The target was the bacterial ribosomal RNA small subunit methyltransferase D.

Target sequence: MKHQDRTLRIIGGNWRGRKITFPEHDGIRPTGDRVRETLFNWLMHDIRGADCLDLFAGSGVLSIEALSRGANHVTLIESNEAASSGISQNLALLDADPNRFDNIKSNAMTWLGQCDTGFDLIFIDPPFASNVLPAVLEHVAVRQIARKFVYLETPVALETRDLPNQWNLYRQKYTGSVHYSLCITS

Starting minibinder sequence: MSKKEFNKRFKKRLKEFEEIIEKYGGGSPEVRKFYKELSEEFLSRFDDITEENQERFFRLVRKAFLSQ

Here is the predicted structure of the unmutated complex.
Amino acid sequence: MKHQDRTLRIIGGNWRGRKITFPEHDGIRPTGDRVRETLFNWLMHDIRGADCLDLFAGSGVLSIEALSRGANHVTLIESNEAASSGISQNLALLDADPNRFDNIKSNAMTWLGQCDTGFDLIFIDPPFASNVLPAVLEHVAVRQIARKFVYLETPVALETRDLPNQWNLYRQKYTGSVHYSLCITS
Amino acid sequence: MSKKEFNKRFKKRLKEFEEIIEKYGGGSPEVRKFYKELSEEFLSRFDDITEENQERFFRLVRKAFLSQ
């Protein structure tokens, strides 16, 4: 039995400085502090009141940060049982308002196939070894699920030509092993 | 529709998708339209798609939309 959960700190908003925990195992790759700080600086005028979708929630840290900074509602999708349960435990420890989130244990592709609503901001951070990203992006585009922003984490840099039609690369940076991009979809 | 029949139908649609990609080229309006129809018909039951058909689907989607 592994002894230690890993911890992450919430960087800003109402829960700034609070810690969340997640299981050491199961291949979770949480978005690091620097990346989250940069992302939410990019979103500083857009995150309040936003309806967000987190398609590969993992530790849930992007969604929790979004809630901390005033997102209206987050929908978290995570297929791994331990990771999904960890998200619920962290939200409970933070005393998160249950009306501001839905934590859903599901395959992201199945959930997207059943989705009939839109979101202001979608976080898409699939496992880097997976082949799912092009299918997710095209589905989001053809069903117009993203009202304004899509955030992506990728192992290689993206160019506008790598994105669905009409999407534009608004911001992009990298840190060591991760390229992270904010796209405008309208 | 049974899981077996669902996968037989999906496999046939994947063959058609491959043919459309070859005829019109990746990123074309025809490929995007076909993908939209394919995804609307099948993704709600993605968990029922066999591993073999999922792998073929992902290969075709990469061929259709990923510029490398």

All structures and binding effects described here were predicted by computation, not measured.

## Mutant 1: Y35K

Y35K, made with the starting design as the template, was predicted to be very harmful. In the binder's second helix, Tyr35 had rested against the target's Glu138 and hydrogen-bonded to the backbone of Ala135. With lysine there, the binder could not be placed reliably, suggesting that a flexible, charged chain was a poor substitute for a ring, even beside a glutamate.

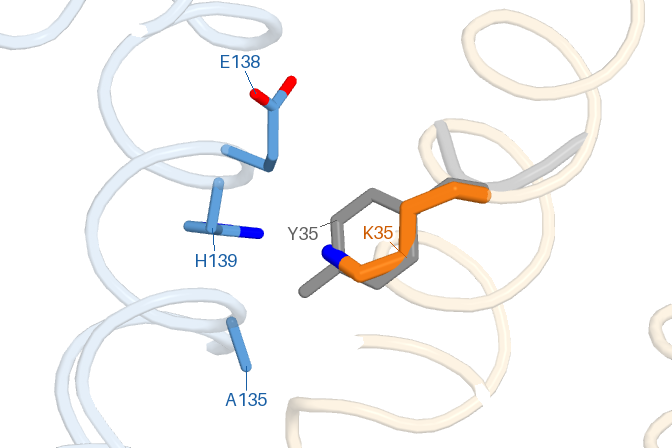
Y35K laid onto the template's pose, with the old side chain in gray, the new one in orange, and target residues Ala135, Glu138 and His139 in blue. Throughout, dashed lines are the polar contacts of just the one model drawn; the text follows the consensus of the predictions, so the two can differ.

## Mutant 2: S67G

Predicted affinity increased greatly with S67G, and this mutant became the template. Ser67, in the binder's C-terminal tail, had hydrogen-bonded to the target's Asp162, whereas glycine made no lasting contact. The contacts did not explain the gain, although glycine may have let the tail adopt a more comfortable backbone shape.

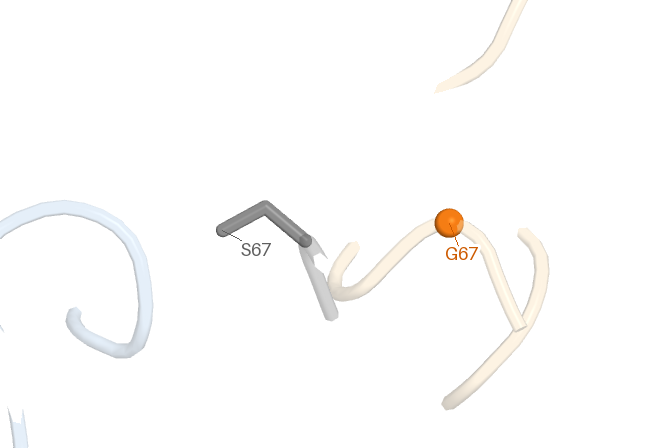
S67G, with the old binder laid onto the new pose and no target residue close enough to draw.

## Mutant 3: R62W

Computed binding went down sharply with R62W. Arg62, in the binder's third helix, had only grazed the target's Asn131 and Pro134, yet the mutant had no dependable binding mode. Such light contacts could not account for the loss; the position may have suited a polar side chain better than a bulky hydrophobic one.

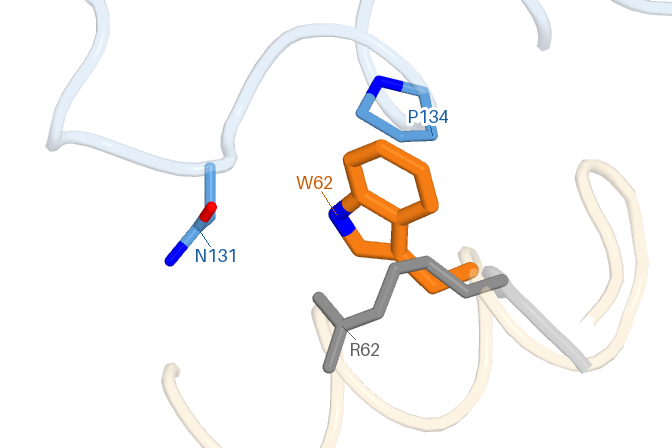
R62W beside target residues Asn131 and Pro134.

## Mutant 4: F58L

The F58L mutant was inferior to the template by the score. Phe58, in the third helix, had nestled against the target's Asn131, Val132 and Ala135. Leucine met Ala135 and Glu138 instead, and the binder sat differently. The broad ring probably helped set the binder's orientation in a way that a smaller, branched side chain could not.

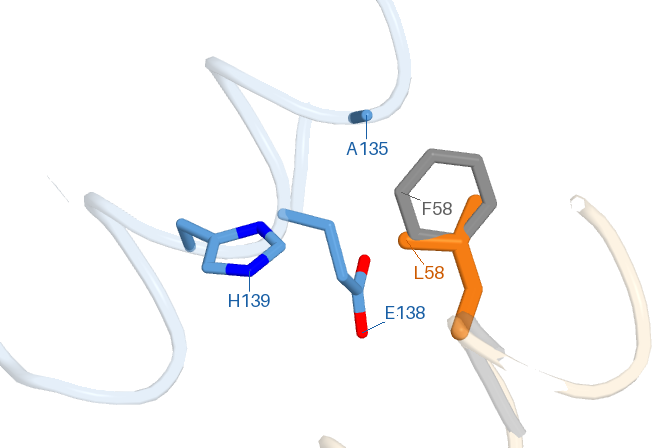
F58L near target residues Ala135, Glu138 and His139, with the old binder laid onto the new pose.

## Mutant 5: Y35R

Y35R was expected to reduce affinity severely. Where tyrosine had engaged the target's Ala135 and Glu138, arginine yielded no trustworthy complex. Arginine can pair with glutamate in principle, but this result and the lysine mutant together suggested that the site preferred an uncharged side chain.

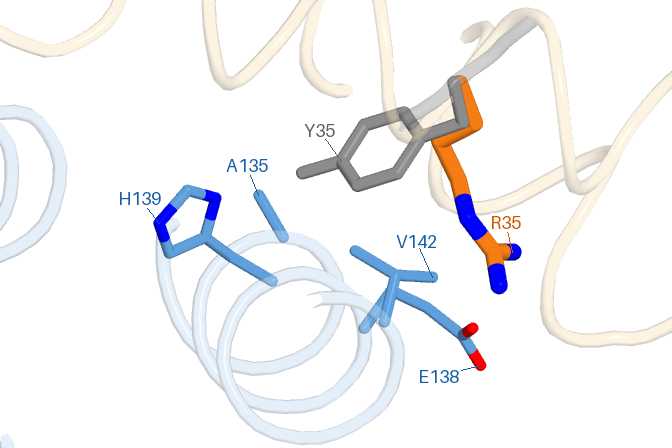
Y35R laid onto the template's pose, near target residues Ala135, Glu138, His139 and Val142.

## Mutant 6: R32Y

With R32Y, predicted affinity decreased steeply. Arg32, in the second helix, had leaned on the target's Asn165, while tyrosine lay against Val142. Farther along the helix, the binder's Ser39 lost its hydrogen bond to target His139, and its Glu40 lost touch with target Arg143. Accommodating the ring may have shifted the helix at the expense of these polar contacts.

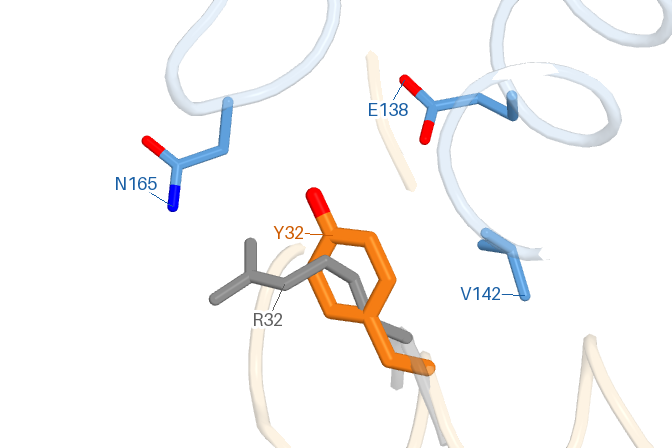
R32Y with target residues Glu138, Val142 and Asn165.

## Mutant 7: Y35M

The Y35M swap was predicted to be strongly harmful. Methionine still touched the target's Glu138 but made no hydrogen bond to Ala135, and the salt bridge from binder Glu40 to target Arg143 disappeared. Since a neutral chain also fared badly, charge was unlikely to be the whole explanation at position 35. All three replacements lacked a rigid aromatic ring.

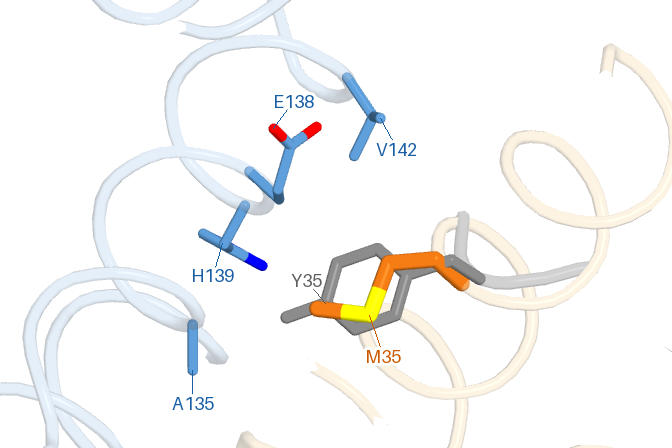
Y35M among target residues Ala135, Glu138, His139 and Val142.

## Mutant 8: R62L

By the score, R62L was far inferior to the template. Arginine's glancing contact with the target's Asn131 and Pro134 gave way to a complex with no well-defined arrangement. As with tryptophan, the contacts offered little explanation, but leucine's modest size pointed toward the loss of arginine itself as the problem, more than added bulk.

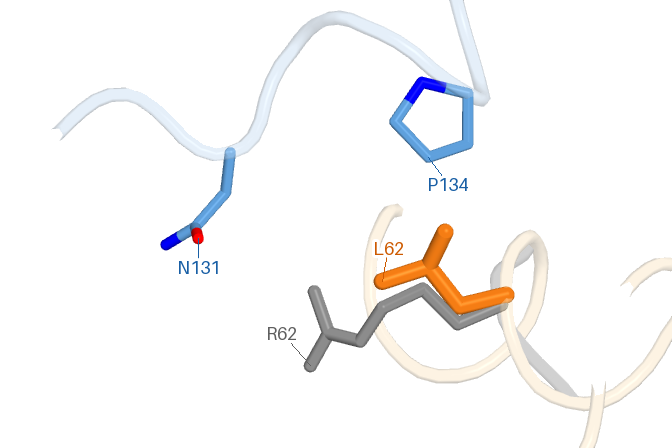
R62L laid onto the template's pose, beside target residues Asn131 and Pro134.

## Mutant 9: F58W

F58W caused a large decrease in predicted affinity. Phenylalanine had fitted against the target's Asn131, Val132 and Ala135, but no convincing placement emerged for the tryptophan mutant. With both a smaller and a larger hydrophobic residue disfavored, this site appeared to select for shape.

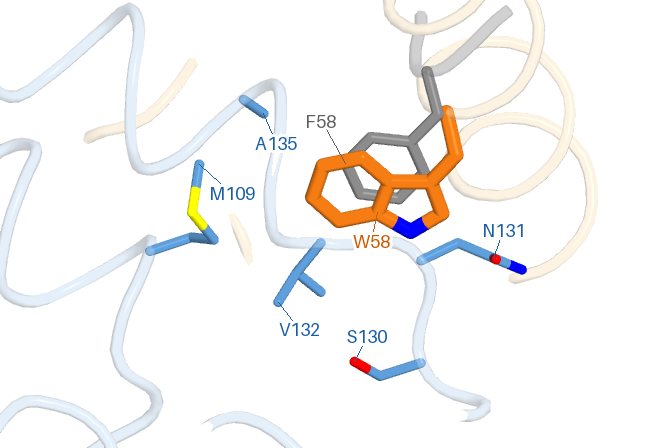
F58W with target residues Met109, Ser130, Asn131, Val132 and Ala135.

## Mutant 10: F65H

Computed binding fell a long way with F65H. Phe65, late in the third helix, had lain against the target's Glu138. Histidine hydrogen-bonded to that glutamate and to the backbone of target Leu163, and also pressed against Leu163 and Pro164. However, binder Ser39 lost its bond to target His139, and binder Leu66 came away from target Pro134. New hydrogen bonds must repay the cost of displacing water, and these apparently did not offset the losses.

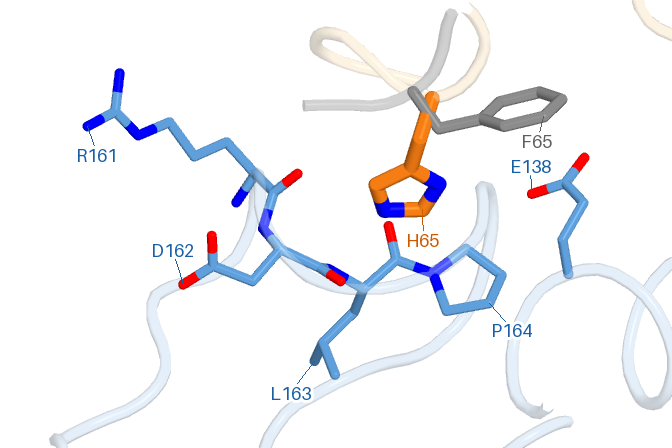
F65H with target residues Glu138, Arg161, Asp162, Leu163 and Pro164.

## Mutant 11: S39V

A major reduction in affinity was expected from S39V. Ser39, in the second helix, had sat against the target's His139 and hydrogen-bonded to it, whereas the valine mutant could not be positioned with confidence. Valine lacks the hydroxyl and adds a branch close to the backbone, and either change could have spoiled this close approach.

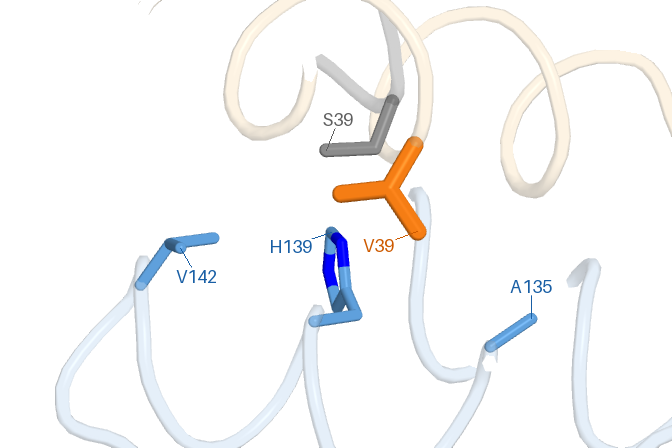
S39V laid onto the template's pose, near target residues Ala135, His139 and Val142.

## Mutant 12: S28T

S28T was predicted to be harmless but brought no gain, so the template kept serine. Neither residue made a persistent target contact from this binder loop. Exchanging one small hydroxyl-bearing side chain for another, away from the interface, presumably disturbed little.

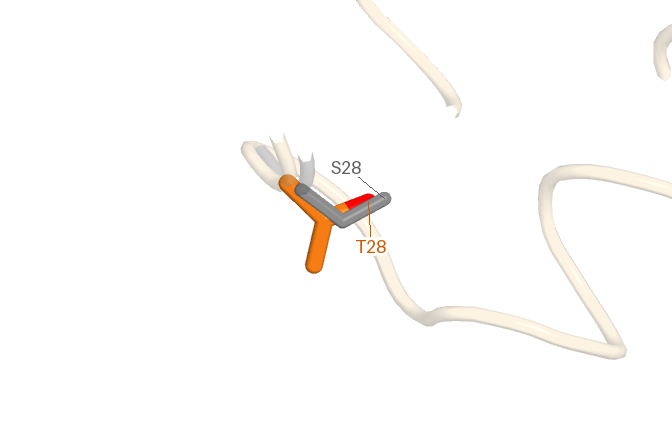
S28T, with no target residue near enough to draw.

## Mutant 13: L43Y

Predicted affinity decreased with L43Y. In the loop after the second helix, tyrosine retained leucine's contacts with the target's Met109 and His139. Elsewhere, binder Glu40 lost its salt bridge to target Arg143, and binder Phe57 parted from target Ala135. The longer side chain may have propped the surfaces apart while preserving its own contacts.

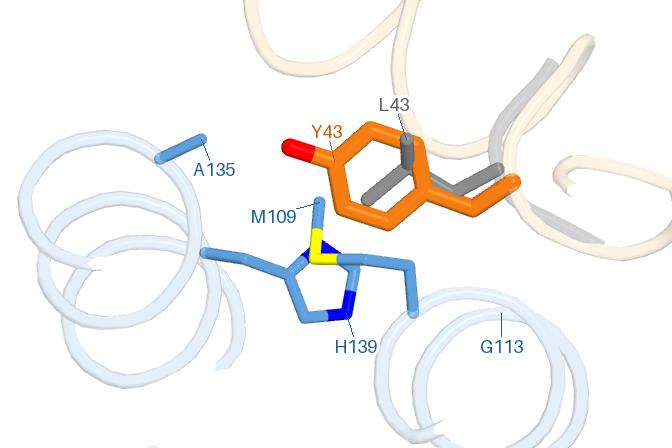
L43Y with target residues Met109, Gly113, Ala135 and His139.

## Mutant 14: D47I

Computed binding stayed about level with D47I, which was not carried forward. In the same loop, Asp47 had hydrogen-bonded through its side chain to the target's Asn107 and Thr110. Isoleucine gave up those bonds but still touched Asn107 and kept the backbone hydrogen bond to Thr110, while binder Leu43 gained contact with target Gly113. The side-chain bonds were perhaps dispensable, or were balanced by the extra packing.

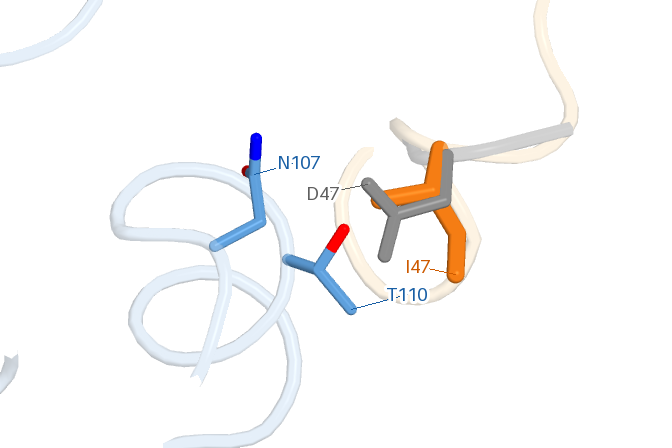
D47I beside target residues Asn107 and Thr110.

## Mutant 15: R9K

The R9K mutant roughly matched the template by the score and was not adopted. Position 9, in the binder's first helix, had no stable contact with the target before or after the swap. Lysine preserved the positive charge and is well tolerated in helices, which probably explained the neutral result.

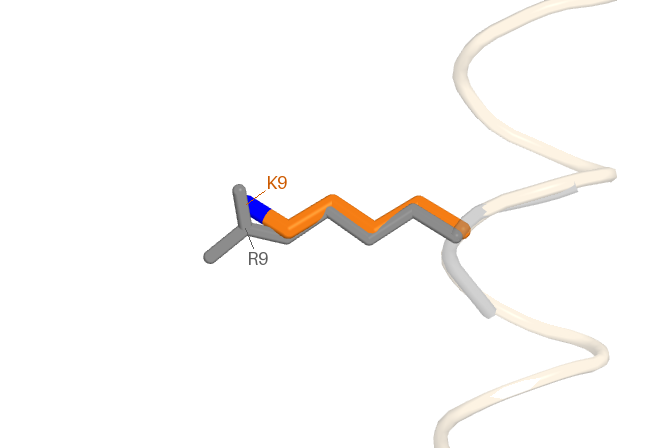
R9K, with no target residue within drawing range.

## Mutant 16: F57V

F57V was predicted to be highly harmful. Phe57, in the third helix, had rested on the target's Ala135, and with valine the binding mode became uncertain. A small target residue such as alanine leaves room for a large partner, and valine may have been too short to reach it. Its branched shape is also less favorable in a helix.

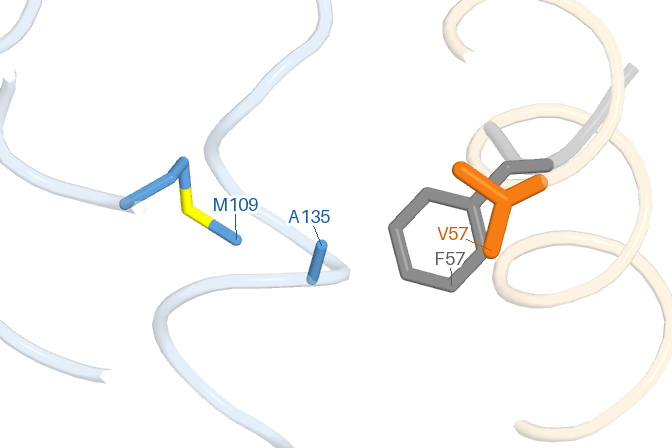
F57V near target residues Met109 and Ala135.

## Mutant 17: Y35F

Y35F was expected to enhance affinity, and it joined S67G in the template. Removing the hydroxyl eliminated the hydrogen bond to the backbone of target Ala135, but the ring now lay against His139 and Val142 as well as Glu138. Alongside the lysine, arginine and methionine mutants, this suggested that the ring was the valuable part of tyrosine, and that it settled more fully without a hydroxyl to accommodate.

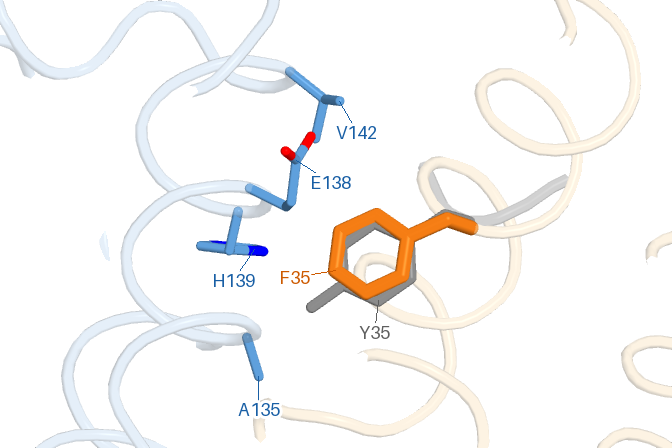
Y35F among target residues Ala135, Glu138, His139 and Val142.

## Mutant 18: R62G

Computed binding went down when R62G was made in the new template, so arginine stayed. Arg62 had brushed the target's Asn131 and Pro134, and glycine brushed only Pro134. Binder Phe58 gained contact with target Met109, but binder Ser39 lost its bond to His139, and binder Glu40 lost both its packing and its salt bridge with Arg143. All three swaps at position 62 were unfavorable, suggesting that arginine contributed indirectly, perhaps through its charge or by supporting the helix.

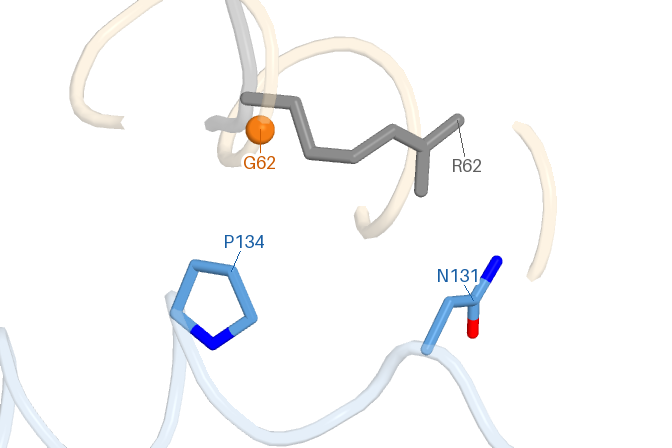
R62G beside target residues Asn131 and Pro134.

## The resulting design

The best design carried S67G and Y35F. It was far superior to the starting minibinder by the score, and its interface was predicted with confidence.

Final sequence: MSKKEFNKRFKKRLKEFEEIIEKYGGGSPEVRKFFKELSEEFLSRFDDITEENQERFFRLVRKAFLGQ

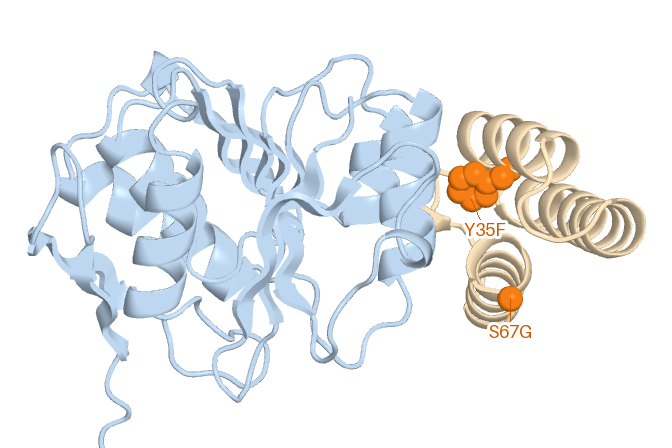
The whole final complex, with the target in pale blue, the binder in pale orange, and the changes from the start, Y35F and S67G, as orange spheres.

## What the predictions favored

The predictions favored an aromatic and hydrophobic binder face over the target helix bearing Ala135, Glu138, His139 and Val142. Phenylalanine was the best residue tried at binder positions 35, 57, 58 and 65, and leucine suited position 43, against the target's Met109 and His139, better than tyrosine. The binder's Lys36, Ser44, Phe46, Val61 and Leu66 also made contacts, but their preferences were not tested.

Among polar contacts, the models favored a small hydrogen-bonding side chain at binder position 39, facing target His139. Binder Glu40 was never swapped, but several inferior mutants lost its contact with target Arg143, suggesting that an acidic residue there was worth preserving. Arginine was preferred at binder positions 32 and 62 despite sparse contacts, and glycine was preferred over serine at 67. Positions 9, 28 and 47 each tolerated the one swap tried.

The changes to avoid, by these predictions, were replacing the interface rings with flexible, charged or smaller side chains, enlarging residues that already fitted, and adding hydrogen bonds in one place at the cost of contacts elsewhere.